Q: The target is a thioredoxin domain-containing protein from Saprospira.

Target sequence: MDKFLYFTQPQCGVCHALLPKLSEFVAEHYPKMELEVIDCMTEPERAAQHNAFSVPLLLVFFEGKEFYRFFGAFSLGELAAQMQRPYQLRFED

Starting minibinder sequence: PSAEEAERLLEELFEFTARELGDHFLPLIYLAIKRIMRKLSPEGRRAIVRRVVRDMIEVFRQALEQYRRQGREEEVRILERVIRRAEEVRARL

This is the structural model for those sequences.
Amino acid sequence: MDKFLYFTQPQCGVCHALLPKLSEFVAEHYPKMELEVIDCMTEPERAAQHNAFSVPLLLVFFEGKEFYRFFGAFSLGELAAQMQRPYQLRFED
Amino acid sequence: PSAEEAERLLEELFEFTARELGDHFLPLIYLAIKRIMRKLSPEGRRAIVRRVVRDMIEVFRQALEQYRRQGREEEVRILERVIRRAEEVRARL
Repeated sequence: MDKFLYFTQPQCGVCHALLPKLSEFVAEHYPKMELEVIDCMTEPERAAQHNAFSVPLLLVFFEGKEFYRFFGAFSLGELAAQMQRPYQLRFED
Repeated sequence: PSAEEAERLLEELFEFTARELGDHFLPLIYLAIKRIMRKLSPEGRRAIVRRVVRDMIEVFRQALEQYRRQGREEEVRILERVIRRAEEVRARL
């Protein structure tokens, strides 16, 4: 499974401000990967499963394995830099 | 330490972390962990506590490295305090 997991909670204003930017960025640059939003208030067990101790948190999975974690109001530029090679290798010839 | 003492140390660490991280900390993750622990022997509960503290330190060190690269000095100072407290708890386990 190749996906992004984005952890949030209702009282996290930074999480809500970042999400629309992240969602647009992922759709534009990583069309072969899906973004799943996890509300930790309704799904605390998933937060525990992924050691998601703080929000916002973005996890990147390739082939069911976690490759990267990005914490807080992380830079989309830093995300792009990390994703460039793995995304090419996974989805582009 | 006993299972009960280990659980108390974890709870105190989570309360400390909640005060430091505010709206970015996930308090319900602790309730999910307690639900798991209720079904375990005293040795199993101690093992889970040690694993959670270890994983928390590892994950927050990754966050610390990211925030240092970004020049996020306030977040760095906060995480240094959280990590230091978690290391103190780990030493007592």

A: All structures and binding outcomes here are computed predictions, not measurements.

Q: What does p.Leu26Trp + p.Ala63Thr do to the binder?

A: It is predicted to weaken binding greatly. Binder Leu26 starts out nestled among target Gln9, Cys40 and Ala52 through Val55, while binder Ala63 lies against target Phe71. Both replacements are larger and may crowd these sites, but the variant has no reliable placement to confirm this.

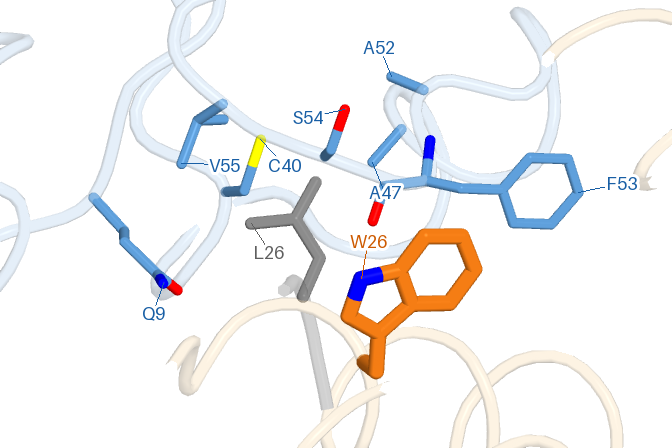
With the variant laid onto the earlier pose, p.Leu26Trp is shown with the old side chain gray, the new one orange and target residues, including Gln9, Cys40 and Phe53, blue. Each close-up shows one of several predicted models, with close polar atoms joined by dashes; the description keeps to bonds found in a majority of the models.

Q: How about p.Met56Leu + p.Ala63Ser?

A: It scores far below the starting design, which remains the baseline. Leucine puts a branched side chain where methionine meets target Phe53, and serine puts a hydroxyl beside target Phe71. Either could disturb nonpolar packing, though the new binding position is too uncertain to tell.

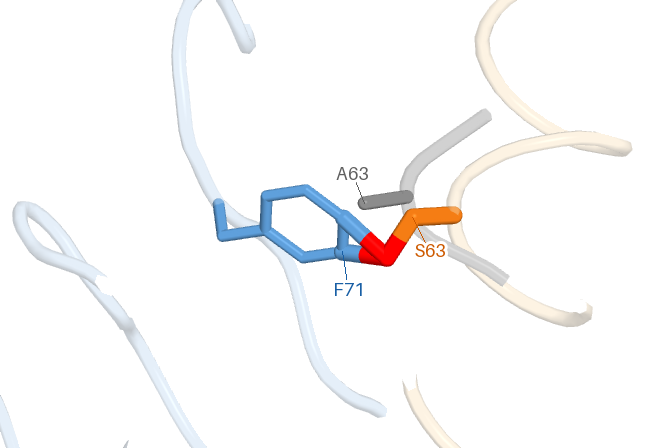
The mutation p.Ala63Ser is shown beside target Phe71.

Q: And p.Asp55Asn + p.Gln62Met, both in helix 3?

A: This design comes out ahead in the prediction and becomes the baseline. Binder Asn55 drops a negative charge while keeping the hydrogen bond and packing with target Asn51. Binder Met62 retains glutamine's contact with target Phe71 and also reaches target Arg69. A nonpolar chain plausibly suits that aromatic ring, but either mutation could be responsible.

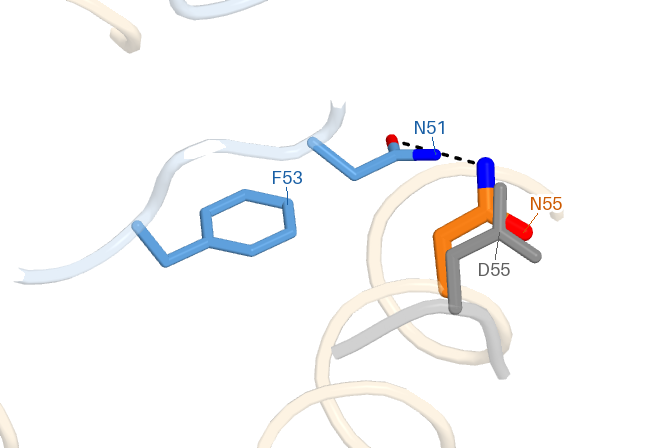
The mutation p.Asp55Asn is shown with target Asn51 and Phe53.

Q: What happens with the loop mutations p.Asp23Gln + p.Arg72Asn?

A: They are predicted to strengthen binding greatly, and both join the baseline. Binder Asp23 contacts target Gln9 and Gln11, whereas Gln23 rests against target Ser54 and hydrogen-bonds to the backbone of target Val55. Binder His24 moves the opposite way, from target Val14 and Val55 to Gln9 and Gln11, and binder Phe25 gains packing against Gln9. Binder position 72 merely loses a faint contact with target Ala73, so the rearrangement around Gln23 is the likelier cause, though it is not isolated.

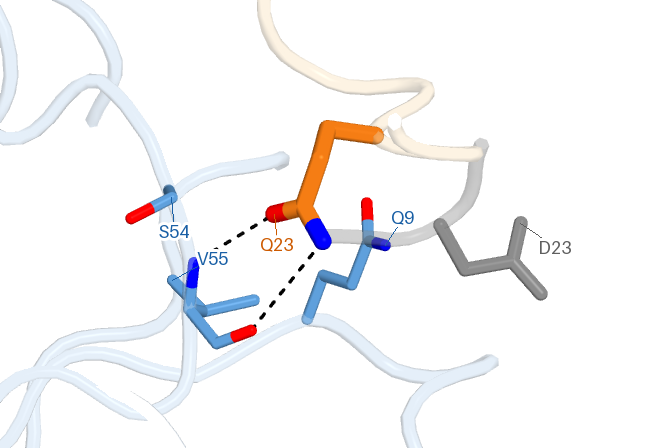
The mutation p.Asp23Gln is shown near target Gln9, Ser54 and Val55, with the old binder laid onto the new pose.

Q: How does p.Leu28Ala + p.Gln70Glu compare?

A: It scores below the baseline. Binder Leu28 covers target Met41 and Pro44, which the shorter alanine only grazes. Binder Glu70 loses glutamine's slight contact with target Glu78, perhaps through charge repulsion. The binder loop also slips back toward its starting arrangement, with Gln23 leaving target Ser54 and Val55, and His24 returning to target Val14 and Val55.

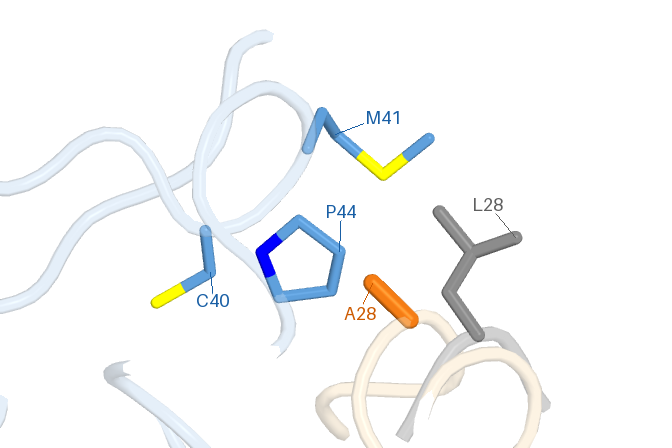
The mutation p.Leu28Ala is shown with target Cys40, Met41 and Pro44.

Q: What about p.Ile29Val + p.Asn72Lys?

A: It comes out far behind in the prediction. Binder Val29 meets the same target residues as isoleucine, Ala47, Ala48 and Phe53, but with one carbon fewer it may fill the space less well. Binder Lys72 only brushes target Ala73, and the loop around binder Gln23 slips back again.

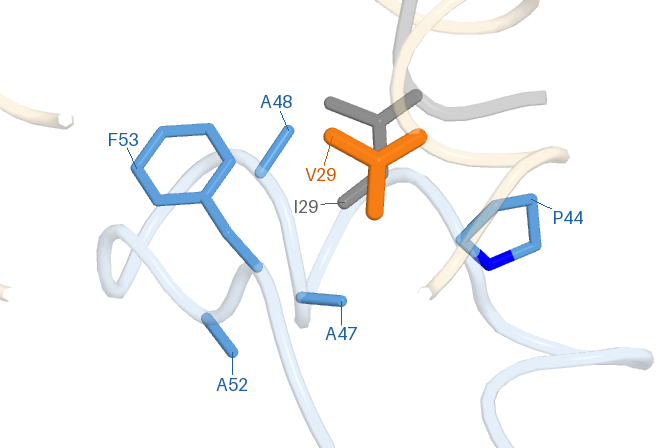
The mutation p.Ile29Val is shown facing target Ala47, Ala48 and Phe53.

Q: And p.Leu28Ala + p.Ile33Val, both in helix 2?

A: This pair is predicted to weaken binding sharply. Binder Ala28 keeps target Pro44 but loses Met41, and binder Val33 gives up a marginal contact with target Ala48. The same loop slippage appears. Trimming both side chains may leave the helix poorly supported.

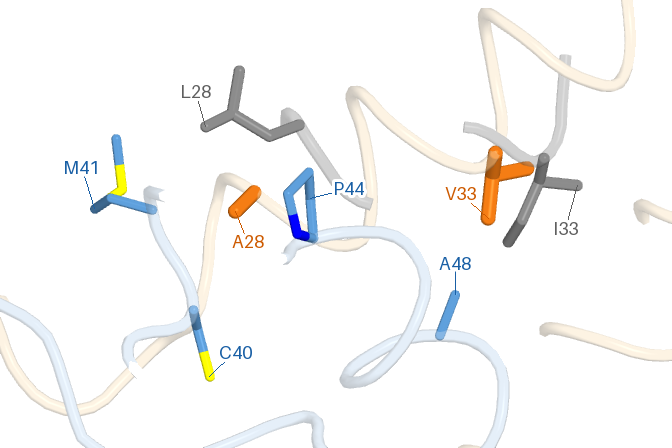
The mutations p.Leu28Ala + p.Ile33Val are shown with target Met41, Pro44 and Ala48.

Q: What does p.Leu28Ala + p.Asn72Lys give?

A: It scores far below the baseline. Leucine's packing against target Met41 and Pro44 dwindles to light contact, lysine skims target Ala73, and binder Gln23 again leaves target Ser54 and Val55. Both designs with Lys72 fare badly, although its own contacts offer no explanation.

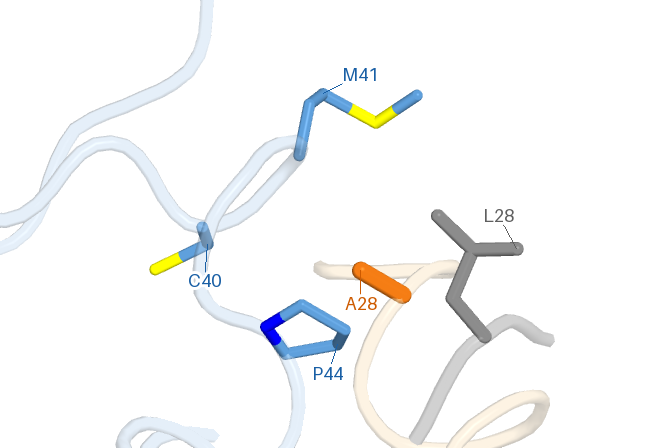
The mutation p.Leu28Ala is shown beside target Cys40, Met41 and Pro44.

Q: And p.Ile29Val + p.Gln70Glu?

A: In the prediction, it comes out far behind. Valine preserves the contacts with target Ala47, Ala48 and Phe53, glutamate loses faint ones with target Ser75 and Glu78, and the binder loop slips back. A second large loss with Val29 suggests that isoleucine's extra bulk matters, though neither design tests it alone.

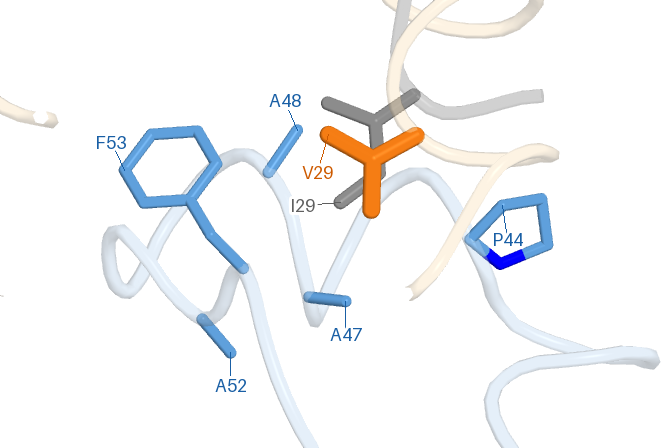
The mutation p.Ile29Val is shown among target Pro44, Ala47, Ala48 and Phe53.

Q: How does p.Leu26Glu + p.Val59Ala fare?

A: It is predicted to weaken binding severely. In the baseline, binder Leu26 touches target Phe53, and binder Val59 bridges target Phe53 and Phe71. Adding a charge and removing bulk there probably spoils a hydrophobic cluster, but the variant cannot be placed with confidence.

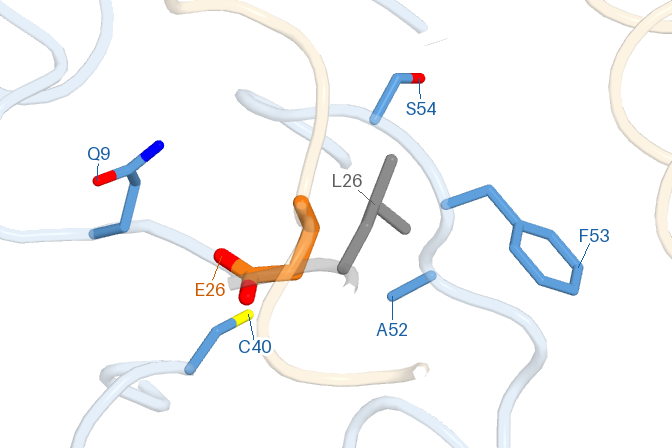
The mutation p.Leu26Glu is shown near target Ala52, Phe53 and Ser54.

Q: What about p.Pro27Tyr + p.Leu28Ala?

A: It scores about level with the baseline, which stays. Neither proline nor tyrosine at binder position 27 makes lasting target contact. Binder Ala28 keeps target Pro44 and loses Met41, but this time binder Gln23 holds its place. Losing Leu28 is therefore tolerable in some settings, perhaps because the neighbouring mutation compensates.

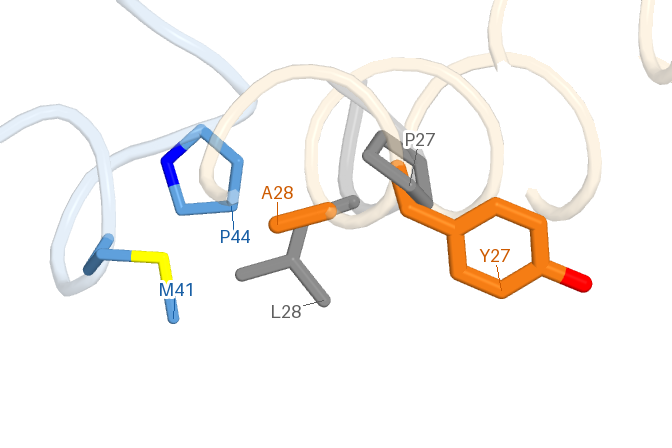
The mutations p.Pro27Tyr + p.Leu28Ala are shown with target Met41 and Pro44.

Q: And p.Gly22Asp + p.Tyr67Lys?

A: Predicted binding is essentially unchanged, and neither is kept. Binder position 22 bonds to target Gln9 through its backbone, which aspartate can also do. Binder Lys67 trades tyrosine's packing against target Phe71 for a hydrogen bond to that residue's backbone, possibly an even exchange.

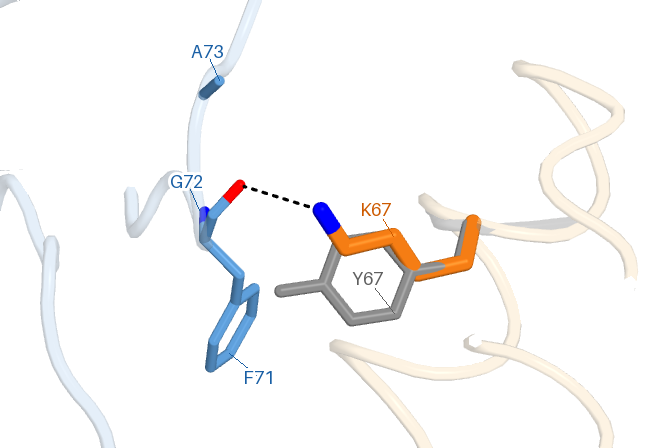
The mutation p.Tyr67Lys is shown with target Phe71, Gly72 and Ala73.

Q: What comes of p.Gln23Phe + p.His24Glu?

A: It comes out roughly even in the prediction, so the baseline stands. Binder Phe23 loses the hydrogen bond to target Val55 but lies against both Ser54 and Val55, which may compensate. Binder Glu24 keeps the backbone bond to target Gln9 while its packing moves from target Gln11 to Met41.

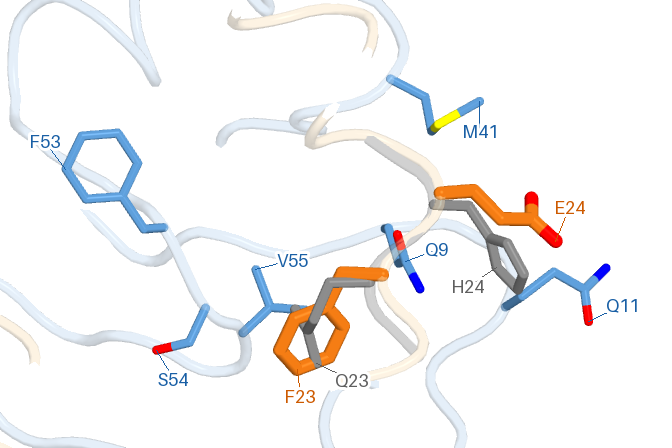
The mutations p.Gln23Phe + p.His24Glu are shown with target Gln9, Gln11, Met41, Ser54 and Val55.

Q: How about p.Leu21Trp + p.Met56Val?

A: It scores about the same and is not carried forward. Binder Trp21 settles against target Ser54, which leucine hardly reaches, and binder Val56 maintains the contact with target Phe53. Binder Val59 loses target Phe71, however, so gains and losses may cancel.

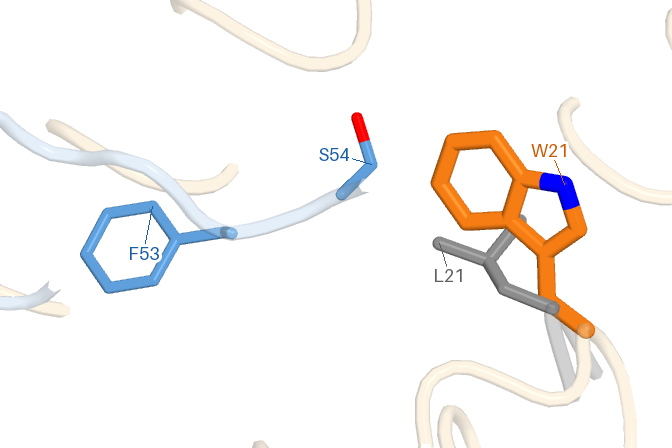
The mutation p.Leu21Trp is shown beside target Phe53 and Ser54.

Q: And p.Met62Leu + p.Ala63Leu?

A: This design is predicted to weaken binding. Both leucines touch target Phe71, but methionine's reach to target Arg69 is gone. Binder Ile29 also loses target Phe53, binder Tyr67 loses target Phe71, and binder Arg69 loses its salt bridge to target Glu78. Extra bulk may be nudging helix 3 out of place.

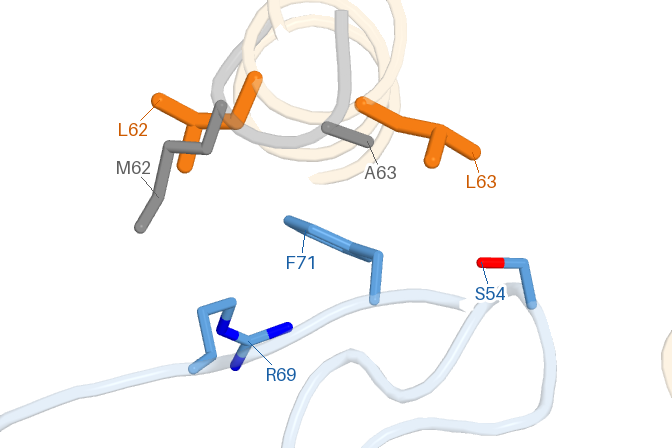
The mutations p.Met62Leu + p.Ala63Leu are shown with target Ser54, Arg69 and Phe71.

Q: What does p.Ile29Met + p.Val59Ala do?

A: It scores far below the baseline. Methionine retains isoleucine's target partners, while binder Ala59 keeps target Phe53 but no longer reaches Phe71. Binder Gln23 also shifts from target Ser54 and Val55 to Gln9 and Gly13. The broken bridge between the aromatic rings and methionine's flexibility could both contribute.

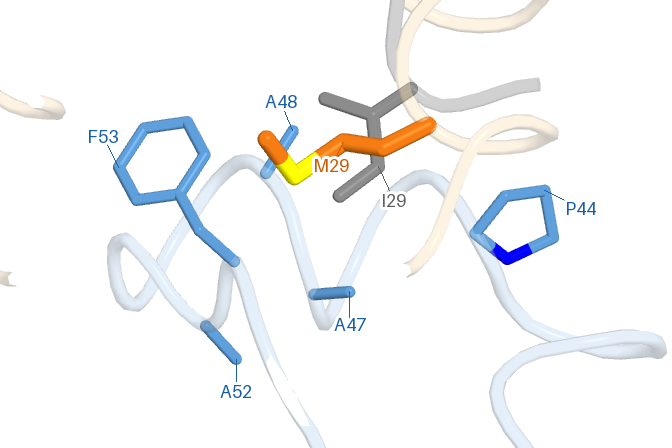
The mutation p.Ile29Met is shown facing target Ala47, Ala48 and Phe53.

Q: And p.Gln23Arg + p.Phe60Val?

A: It comes out far behind in the prediction. Binder Arg23 abandons target Ser54 and Val55 and only grazes Gln9. Binder Val60 lacks phenylalanine's contact with target Phe53, and binder Phe25 loses its backbone bond to target Gln9. Damage to either the loop or the aromatic packing could explain the result.

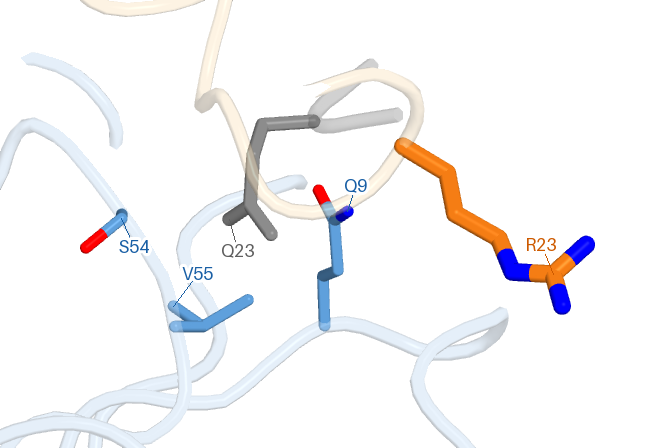
The mutation p.Gln23Arg is shown with target Gln9, Ser54 and Val55.

Q: How does p.Ile29Leu + p.Gln66Arg compare?

A: It scores below the baseline. Leucine keeps isoleucine's contacts, though it branches differently. Binder Arg66 gives up glutamine's packing and hydrogen bond with target Phe71 to pair with target Glu78, while binder Arg69 loses that same partner. The salt bridge thus seems merely to change hands, at the cost of the Phe71 contacts.

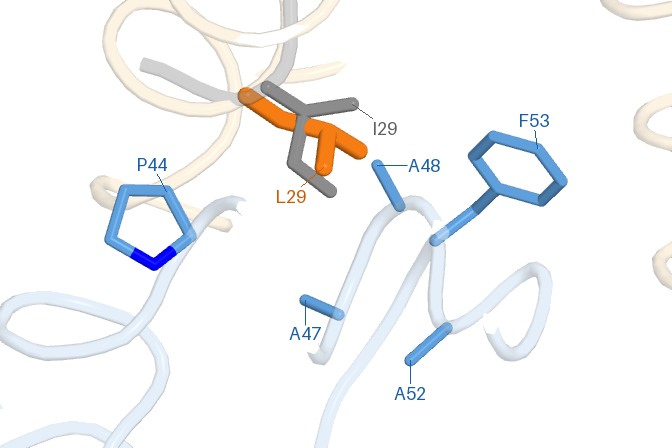
The mutation p.Ile29Leu is shown with target Ala47, Ala48 and Phe53.

Q: Which design is best overall?

A: The one carrying p.Asp23Gln + p.Asp55Asn + p.Gln62Met + p.Arg72Asn, which scores far above the start and has a confidently modelled interface.

Its sequence is: PSAEEAERLLEELFEFTARELGQHFLPLIYLAIKRIMRKLSPEGRRAIVRRVVRNMIEVFRMALEQYRRQGNEEEVRILERVIRRAEEVRARL

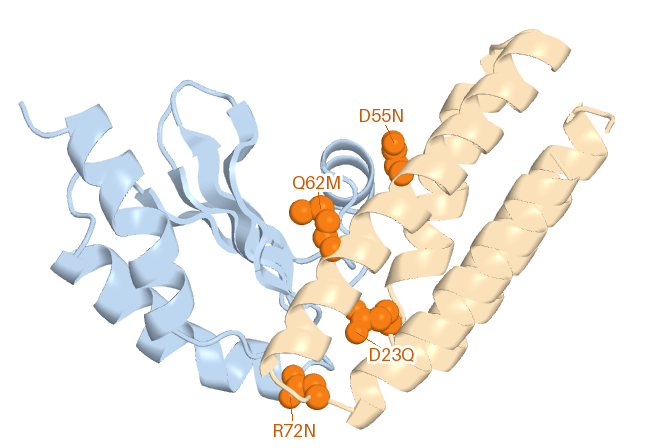
The whole final complex is shown with the target pale blue, the binder pale orange and the side chains that differ from the start as orange spheres.

Q: What does this target want from a binder?

A: The predictions favor nonpolar cover for two target rings. Phe53 is surrounded by binder Phe14, Phe25, Leu26, Ile29, Met56, Val59 and Phe60. Phe71 is met by binder Val59, Met62, a small Ala63 and Tyr67, with Gln66 bonding to its backbone.

At the edges, they favor a binder loop whose backbone bonds to target Gln9, with glutamine or phenylalanine at position 23 against target Ser54 and Val55. Binder Leu28 covers target Met41 and Pro44, a neutral binder Asn55 meets target Asn51, and binder Arg35 and Arg69 pair with target Glu45 and Glu78.

Because the mutations come in pairs, advice on single positions is inferred. In the binder, the predictions favor keeping isoleucine at 29, avoiding charge or great bulk at 26, and neither enlarging 63 nor shrinking 59, 60 or, usually, 28.